# Side-chain preferences of a minibinder against a Rhodobacterales cupin

The target is a cupin type-2 domain-containing protein from Rhodobacterales. Its binding site is formed mostly by β-strands and loops, with hydrophobic and aromatic side chains set among many charged ones.

Target sequence: MPKFTPETARTEQNTDGPCGAYEALLFSDSGGLTQFGAFVEILPPGSCSSIRHWHATEDEMIYVLAGEVTVHEGAARYTLSPGEAATFPAGVAEGHYLENAGGAPVRYLVIGTRGMADVVTYPDHDRIVRLTRDPETQDIVSREITTFDGTPAGSPYDPE

Starting design, a helical minibinder of 69 residues: SITAEELKAIIRYLADEMEKKNPDYAQRLESVRKAANRAKTLEDAEKVFERLEVVYEDILYYGPRGILH

Predicted structure:
């Protein structure tokens, strides 16, 4: 199996994303893994991982490598330090997201399962996203976005 | 009305332009081009276009990470 380093892995960088700047080291995708995604995410101070959401079918977890991250999970707010983890089981309707509320970058491993289909709920934005994945690559190939009452709608990141 | 071959040509063109601006998505965009090449009907090509639109949404909002959004 091929070795990947931060210098050889595929990366994603964004300096002006909807949740702030971030960098991601896309290790699972670099190695052709399809049954789950696993990547290292780096958030500068002030950035968030996403808007608040939860998944019907996909498990998620994070493991902190360096720095500190704040986890927002339902009404709870707690920090994780290096060596600590948070888990977000599929089907648990506690919307979550991560925030770097500190003064230094945070680095964490993200792991999520990939199924043939999922339903992602965005409780703060009145959005449900129903997605399907390609059976070979597990790339997302379709998204249907609605409000909670079922009306077709735009992305939770740019609601119109 | 648009034909299957016209839509496939549009898909390949847009995939090429998106890759130029977003090289991190090269592998996913190549998968879209391969699907377009295999499409035989207008309905097939329309499903490939939807797949291309998902890549565009990922570029704008969700990222290639595919698991946190």
């Amino acid at each position: 199996m091929p070795k990947f380093t931060p210098e050889t892995a595929r990366t994603e960088q964004n300096t002006d994303g909807p949740c702030g700047a971030y960098e991601a080291l896309l290790f699972s995708d670099s190695g052709g893994l399809t049954q789950f995604g696993a990547f290292v995410e780096i958030l500068p101070p002030g950035s968030c991982s996403s808007i608040r959401h939860w998944h019907a079918t996909e498990d998620e977890m994070i493991y902190v490598l360096a720095g500190e991250v704040t986890v927002h999970e339902g009404a709870a707010r707690y920090t994780l330090s290096p060596g600590e983890a948070a888990t977000f089981p599929a089907g648990v309707a506690e919307g979550h997201y991560l925030e770097n509320a500190g003064g230094a970058p945070v680095r964490y491993l993200v792991i999520g399962t990939r199924g043939m289909a999922d339903v992602v709920t965005y409780p703060d934005h009145d959005r449900i996203v129903r997605l399907t994945r390609d059976p070979e690559t597990q790339d997302i190939v379709s998204r249907e976005i609605t409000t909670f009452d079922g009306t077709p709608a735009g992305s939770p990141y740019d609601p119109e | 009305s648009i034909t299957a071959e016209e839509l496939k040509a549009i898909i390949r063109y847009l995939a090429d332009e998106m890759e130029k601006k977003n090289p991190d998505y090269a592998q996913r965009l190549e998968s879209v081009r391969k699907a377009a090449n295999r499409a035989k009907t207008l309905e097939d090509a329309e499903k490939v276009f939807e797949r291309l639109e998902v890549v565009y949404e990922d570029i704008l909002y969700y990222g290639p990470r595919g698991i946190l959004h």

In the starting complex, binder helix 2 meets target R10 and D139. Helix 3 runs along target I140 to R143 and ends against the loop from S155 to D158. Helix 4 and the binder's tail reach target L26, F39, E41, H53 and H55.

All structures and outcomes here are predictions from models, and none has been checked by experiment. Each variant carries one mutation and is compared with its parent, the best design up to that point.

## Helices 3 and 4 against the target's strands

R51W, in binder helix 3, leaves predicted binding about the same. The arginine forms a salt bridge with target D134 and rests against V141, whereas tryptophan packs against both. Elsewhere, binder Y61 loses contact with target D158, and binder H69 with target S50. The new packing may simply offset these losses, and the parent keeps R51.

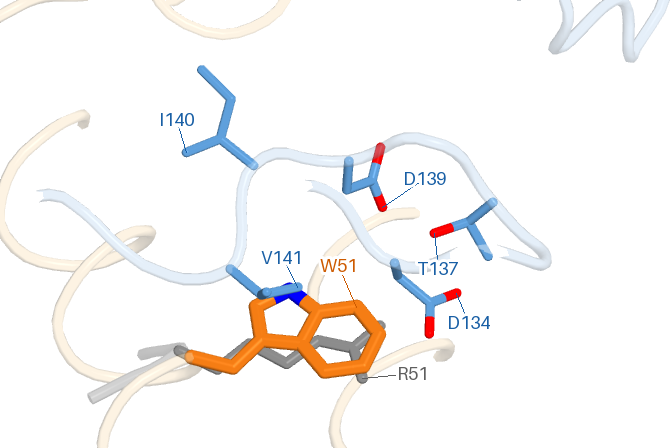
R51W is shown near target D134, D139 and V141, with the old side chain in gray, the new one in orange and target residues in blue. The close-ups each come from a single predicted structure, whose polar contacts are dashed; only those that persist from model to model count as bonds in the text.

P64L, in helix 4, gives a poorer predicted binder. The proline lies against target E12 and L26. The leucine variant cannot be placed on the target with confidence, so there are no reliable contacts to explain the decline.

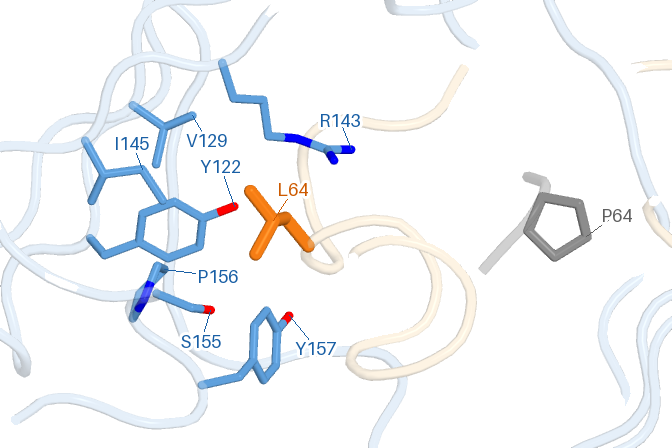
The P64L variant is laid onto the parent's pose, with target Y122, R143 and Y157 among the residues drawn.

## Helix 2 beside target R10 and the tyrosines of helix 3

Q27W, in helix 2, ranks higher than the parent. Glutamine contacts only target R10, through packing and a hydrogen bond. Tryptophan gives up the bond but extends across target R10, L26 and D29, and nearby binder D24 gains packing against target T11. The broad indole ring probably helps by covering surface that glutamine leaves exposed. This variant becomes the parent.

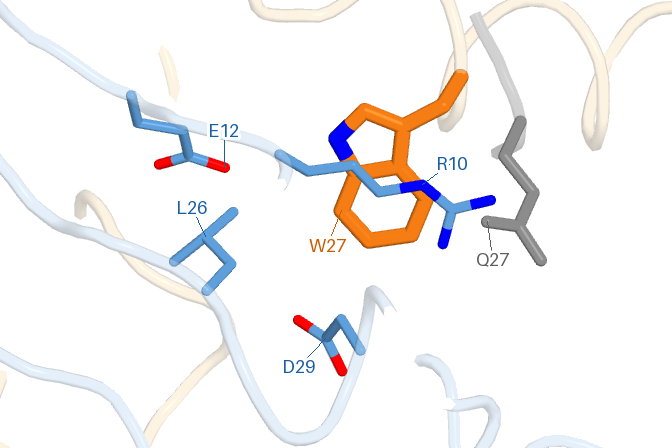
Q27W is shown with target R10, E12, L26 and D29.

With W27I, computed binding goes down. Isoleucine still touches target R10 but no longer reaches L26 or D29, and binder D24 loses its contacts with target T11, E12 and Q13. Hydrophobic character alone appears insufficient at this position.

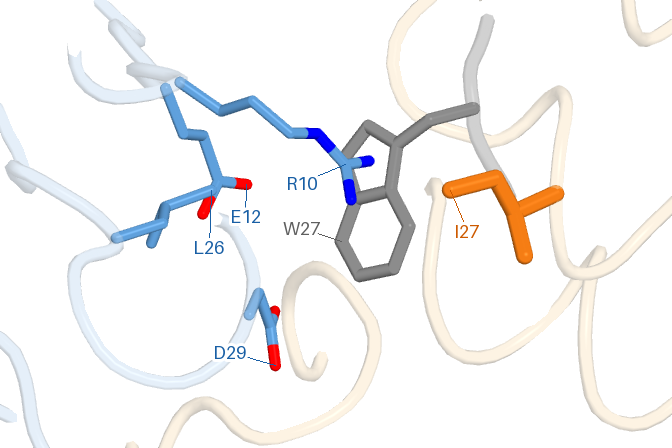
W27I is shown beside target R10, E12, L26 and D29.

Y62D, at the end of helix 3, makes predicted binding far weaker. The tyrosine lies against target R143, P156 and Y157 and hydrogen-bonds to S155. Aspartate instead meets target P18 and Y22, forming a hydrogen bond with the latter. A short carboxylate cannot supply the packing of a ring, and its new contacts seem to be poor compensation.

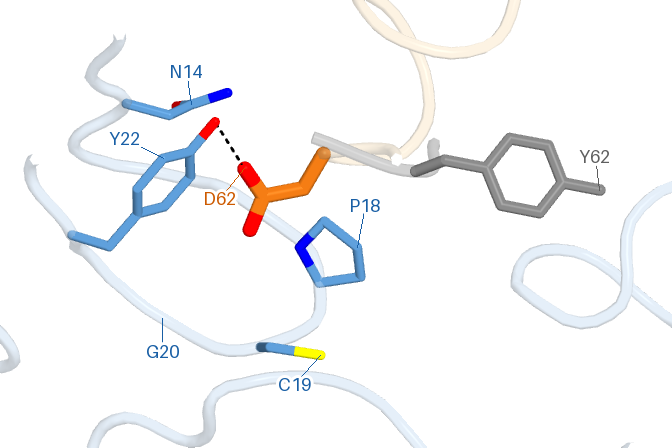
Y62D is shown near target N14, P18 and Y22, with the parent binder laid onto the new pose.

W27D is computed to be unfavorable. Aspartate forms a salt bridge with target R10, but the packing across R10, L26 and D29 disappears, along with the contacts of binder D24 with target T11 to Q13. Pairing with the arginine's charge is apparently worth less than covering the surface around it.

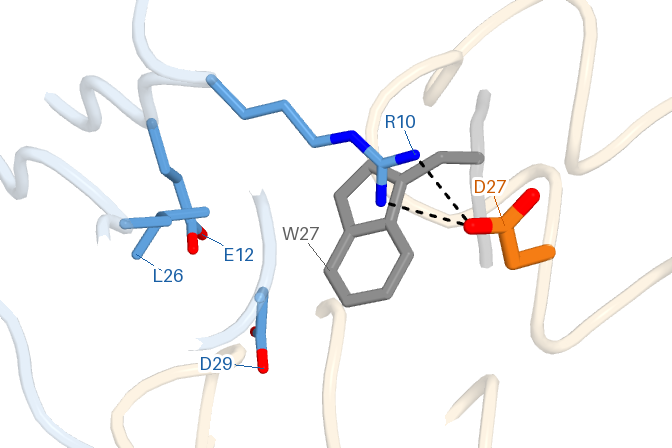
W27D is drawn with target R10, E12, L26 and D29.

Y62F ranks about level with the parent. Phenylalanine preserves the packing against target R143, P156 and Y157, but lacks the hydroxyl that bonds to S155. This suggests that the ring provides most of the tyrosine's contribution and that the hydrogen bond is dispensable. The parent retains Y62.

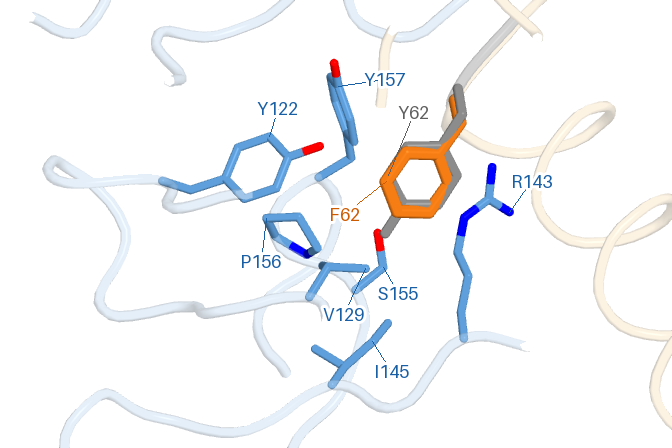
Y62F is shown among target R143, S155, P156 and Y157.

The W27L variant is a poorer predicted binder. Like isoleucine, leucine reaches only target R10, and binder D24 again separates from target T11 to Q13. Binder R28 regains contact with target D139 and I140, without making up the difference. Since both aliphatic isomers fall short, the likely limitation is their size and lack of a flat face, whatever their branching.

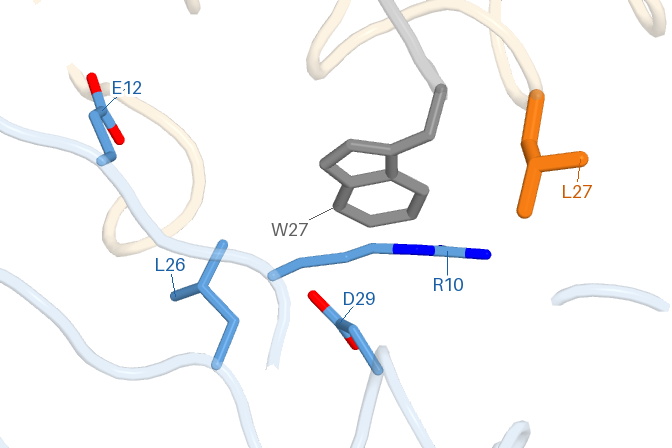
W27L appears alongside target R10, E12, L26 and D29.

W27N also ranks lower. Asparagine only grazes target R10, and the same binder D24 contacts are lost. Aliphatic, acidic and neutral polar replacements thus share a pattern, which suggests that W27 both covers its own patch and helps seat the neighboring binder loop.

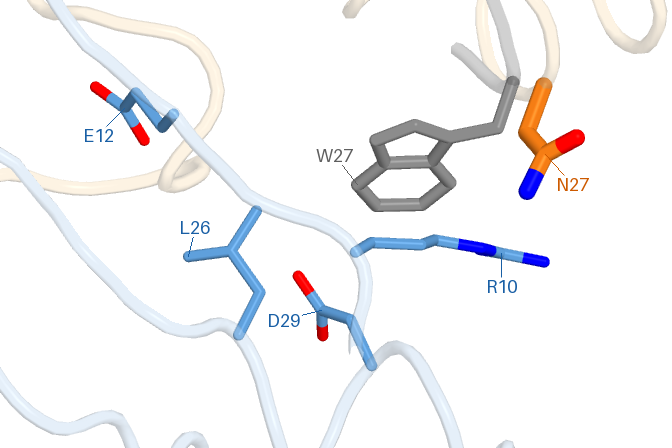
W27N is shown with target R10, E12, L26 and D29.

Y61L, in helix 3, sends computed binding sharply down. In the parent, the tyrosine sits against target S155, Y157 and D158. The variant has no dependable modelled position on the target, so the leucine's contacts are unknown. A need for a broad ring against this loop is plausible, although this mutation does not separate the ring's role from the hydroxyl's.

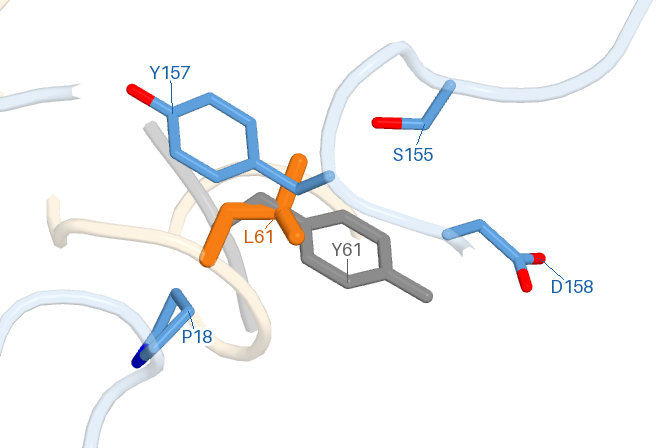
The Y61L variant is laid onto the parent's pose, with target P18, S155, Y157 and D158.

Predicted binding is weaker with Y62Q. Glutamine loses the tyrosine's contacts with target R143 and S155 to Y157, and only brushes P18 and Y22. The binder also shifts, and its D24 comes away from target T11 to Q13. Because glutamine is neutral, the earlier loss with aspartate is unlikely to reflect charge alone.

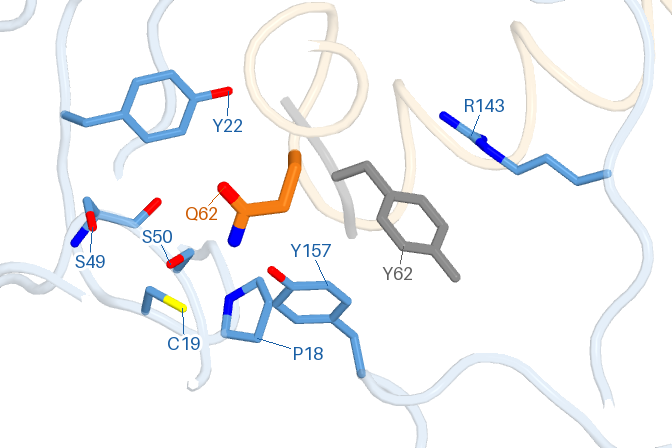
Y62Q is shown with target P18, Y22, R143 and Y157.

Y62E likewise ranks below the parent. Glutamate lies against target N14, P18 and Y22, away from the surface that the tyrosine covers. Of the replacements tried here, only phenylalanine stays on that surface and holds its rank, which supports a preference for an aromatic ring. The contacts do not show why aspartate costs more than glutamate.

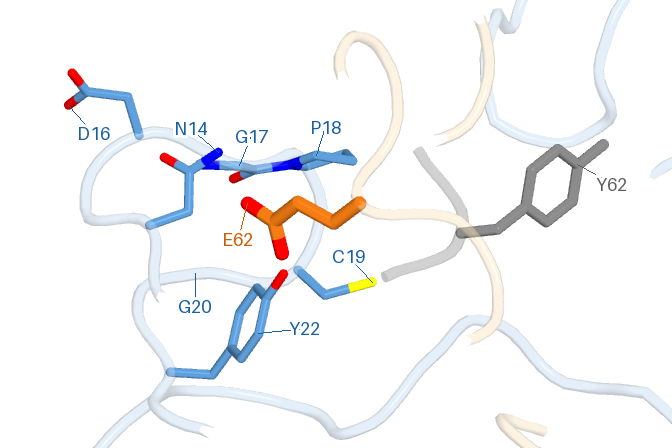
Y62E is drawn near target N14, P18 and Y22.

## The binder's C-terminal segment and the target R143 contact

I67Y, in helix 4, has little effect on predicted binding. Isoleucine contacts target G37 and F39, while tyrosine contacts F39 alone. The site appears to accommodate the larger ring without offering it new partners, and I67 stays.

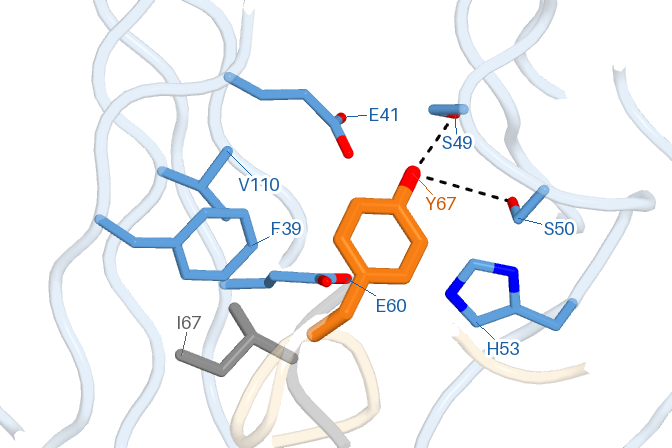
I67Y is shown among target F39, E41, H53 and V110.

E57I, in helix 3, yields a far poorer predicted binder. The glutamate forms a salt bridge with target R143, whereas isoleucine makes no consistent contact with the target. The binder shifts, and its P64 leaves target L26 and F39. The charge pair may therefore help position the whole binder, although the lower helix propensity of a β-branched residue could also contribute.

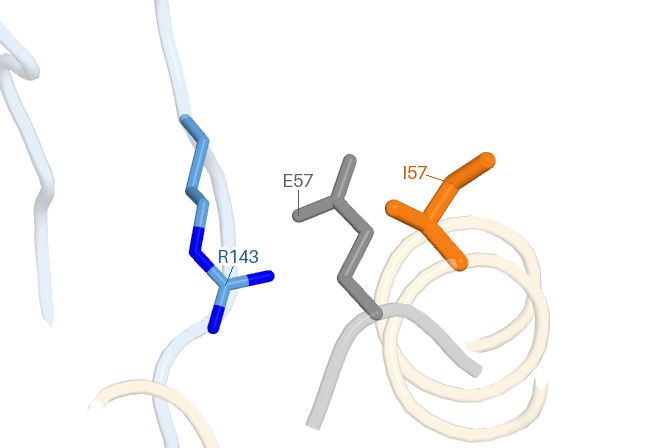
E57I is shown with target R143.

H69F, at the binder's C-terminus, is computed to be roughly neutral. Histidine lies against target S49 and S50, hydrogen-bonds to the S49 backbone, and bonds through its own backbone to target Y122. Phenylalanine exchanges these contacts for packing against target E60 and V110. The two arrangements seem to be of similar value, and the mutation is not carried forward.

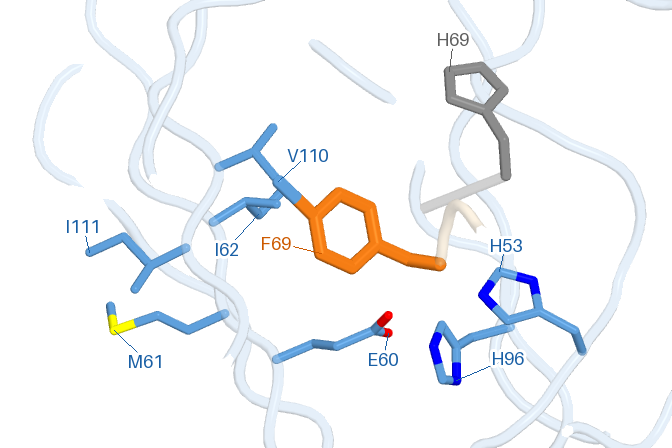
H69F is shown near target H53, E60 and V110, with the parent binder laid onto the new pose.

P64W ranks about the same as the parent, in which the proline touches target L26 and F39. Tryptophan keeps the L26 contact and adds a hydrogen bond from its backbone to target E12, while binder W27 loses its own contact with L26. These changes may cancel, and P64 is retained. Tolerance of so large a residue argues against bulk as the reason for the P64L result.

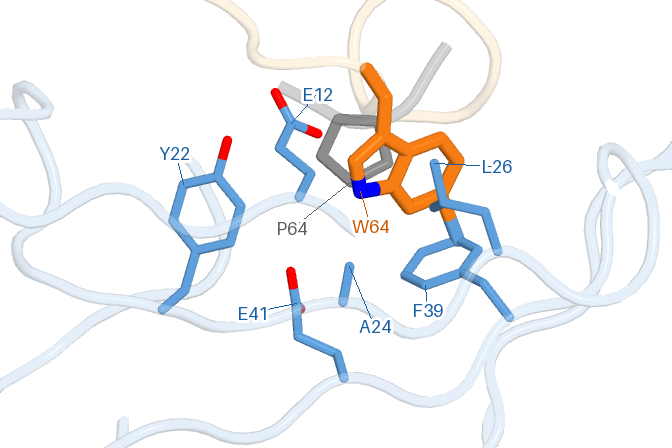
P64W is drawn with target E12, Y22, L26 and F39.

## The target loop around D139 and the start of helix 4

With S31H, in helix 2, computed binding goes up. Serine scarcely reaches target D139, whereas histidine packs against T137 and D139 and hydrogen-bonds to D139. Other binder residues also engage this loop: R38 gains a salt bridge with target E136, and R51 gains packing against target D134 and a hydrogen bond to T137. The longer, polar side chain probably closes a gap that serine cannot span. S31H joins Q27W in the parent.

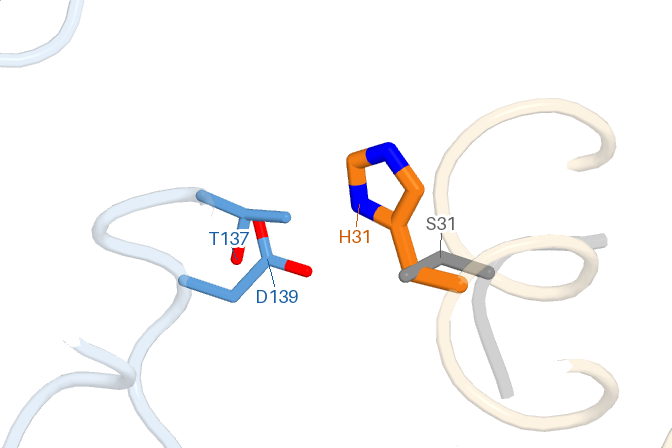
S31H is shown beside target T137 and D139.

R51W, made in this parent, gives a better predicted binder and is kept. Here the arginine has salt bridges with target D134 and D139, a hydrogen bond to T137, and packing against D134 and V141. Tryptophan lies across target D134, D139 and V141, and its backbone hydrogen-bonds to that of V141. The salt bridge between binder R38 and target E136 is lost.

The same mutation is neutral in the starting design, where the ring does not contact target D139. Binder H31 may hold the target loop where the indole can cover it. The two backgrounds also differ at binder position 27, however, so the effect cannot be assigned to H31 alone.

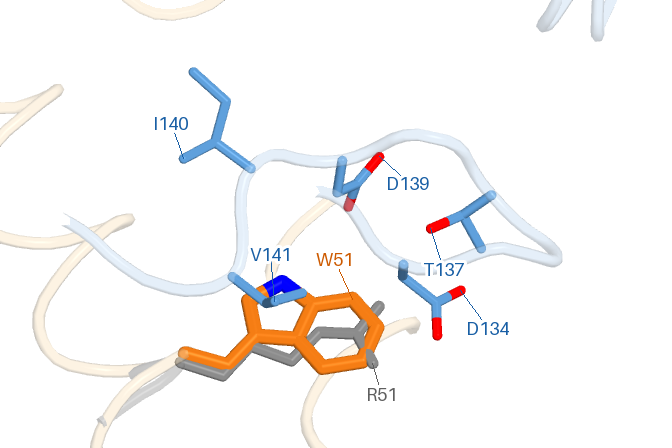
R51W is shown with target D134, T137, D139 and V141.

P64V leaves computed binding essentially unchanged. In this parent, the proline contacts target E12, Y22, A24 and F39. Valine sits against E12 and L26 and hydrogen-bonds through its backbone to E12. Binder W51 loses its backbone bond to target V141 at no evident net cost, which hints that its packing matters more than that bond. The parent keeps P64.

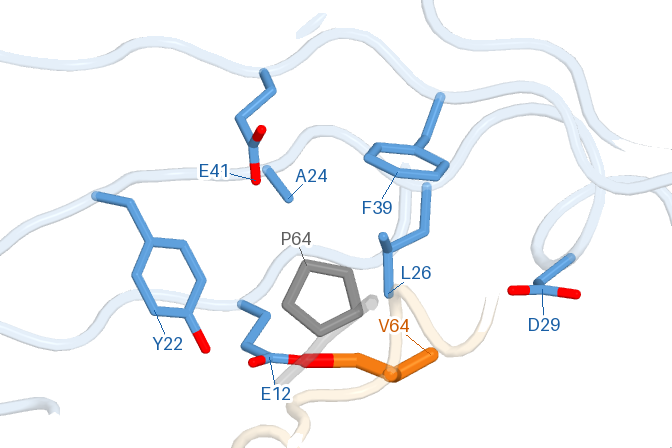
P64V is shown among target E12, Y22, A24, L26 and F39.

## The assembled interface

The best design carries Q27W, S31H and R51W. It ranks far higher than the starting design, and its interface is predicted with confidence.

Final sequence: SITAEELKAIIRYLADEMEKKNPDYAWRLEHVRKAANRAKTLEDAEKVFEWLEVVYEDILYYGPRGILH

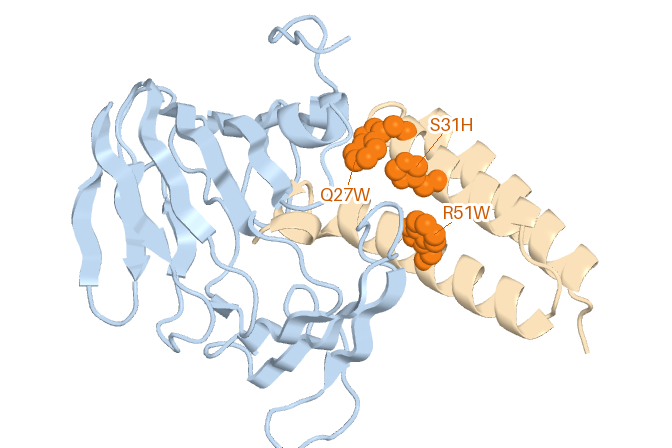
The whole final complex is shown with the target in pale blue, the binder in pale orange and the side chains changed by Q27W, S31H and R51W as orange spheres.

## What the target wants from a binder

The predictions favor a helix 3 that presents an acidic side chain and aromatic rings to target R143 and the loop from S155 to D158. The largest computed losses occur at binder positions 57, 61 and 62. Position 57 favors glutamate, paired with target R143, and position 61 favors tyrosine, although each is compared with only one alternative. Position 62 accepts either tyrosine or phenylalanine.

Around this core, the predictions favor rings that extend the contact surface. Tryptophan at binder position 27 spans target R10, L26 and D29, and histidine at position 31 reaches target T137 and D139. With both present, tryptophan is preferred to arginine at position 51, despite the acidic residues facing it.

The binder's C-terminal segment is more permissive. Tyrosine at 67, phenylalanine at 69, and tryptophan or valine at 64 are tolerated, but none improves predicted binding. The choices that the predictions disfavor are smaller aliphatic or polar residues at 27, isoleucine at 57, leucine at 61 or 64, and acidic or amide side chains in place of the ring at 62.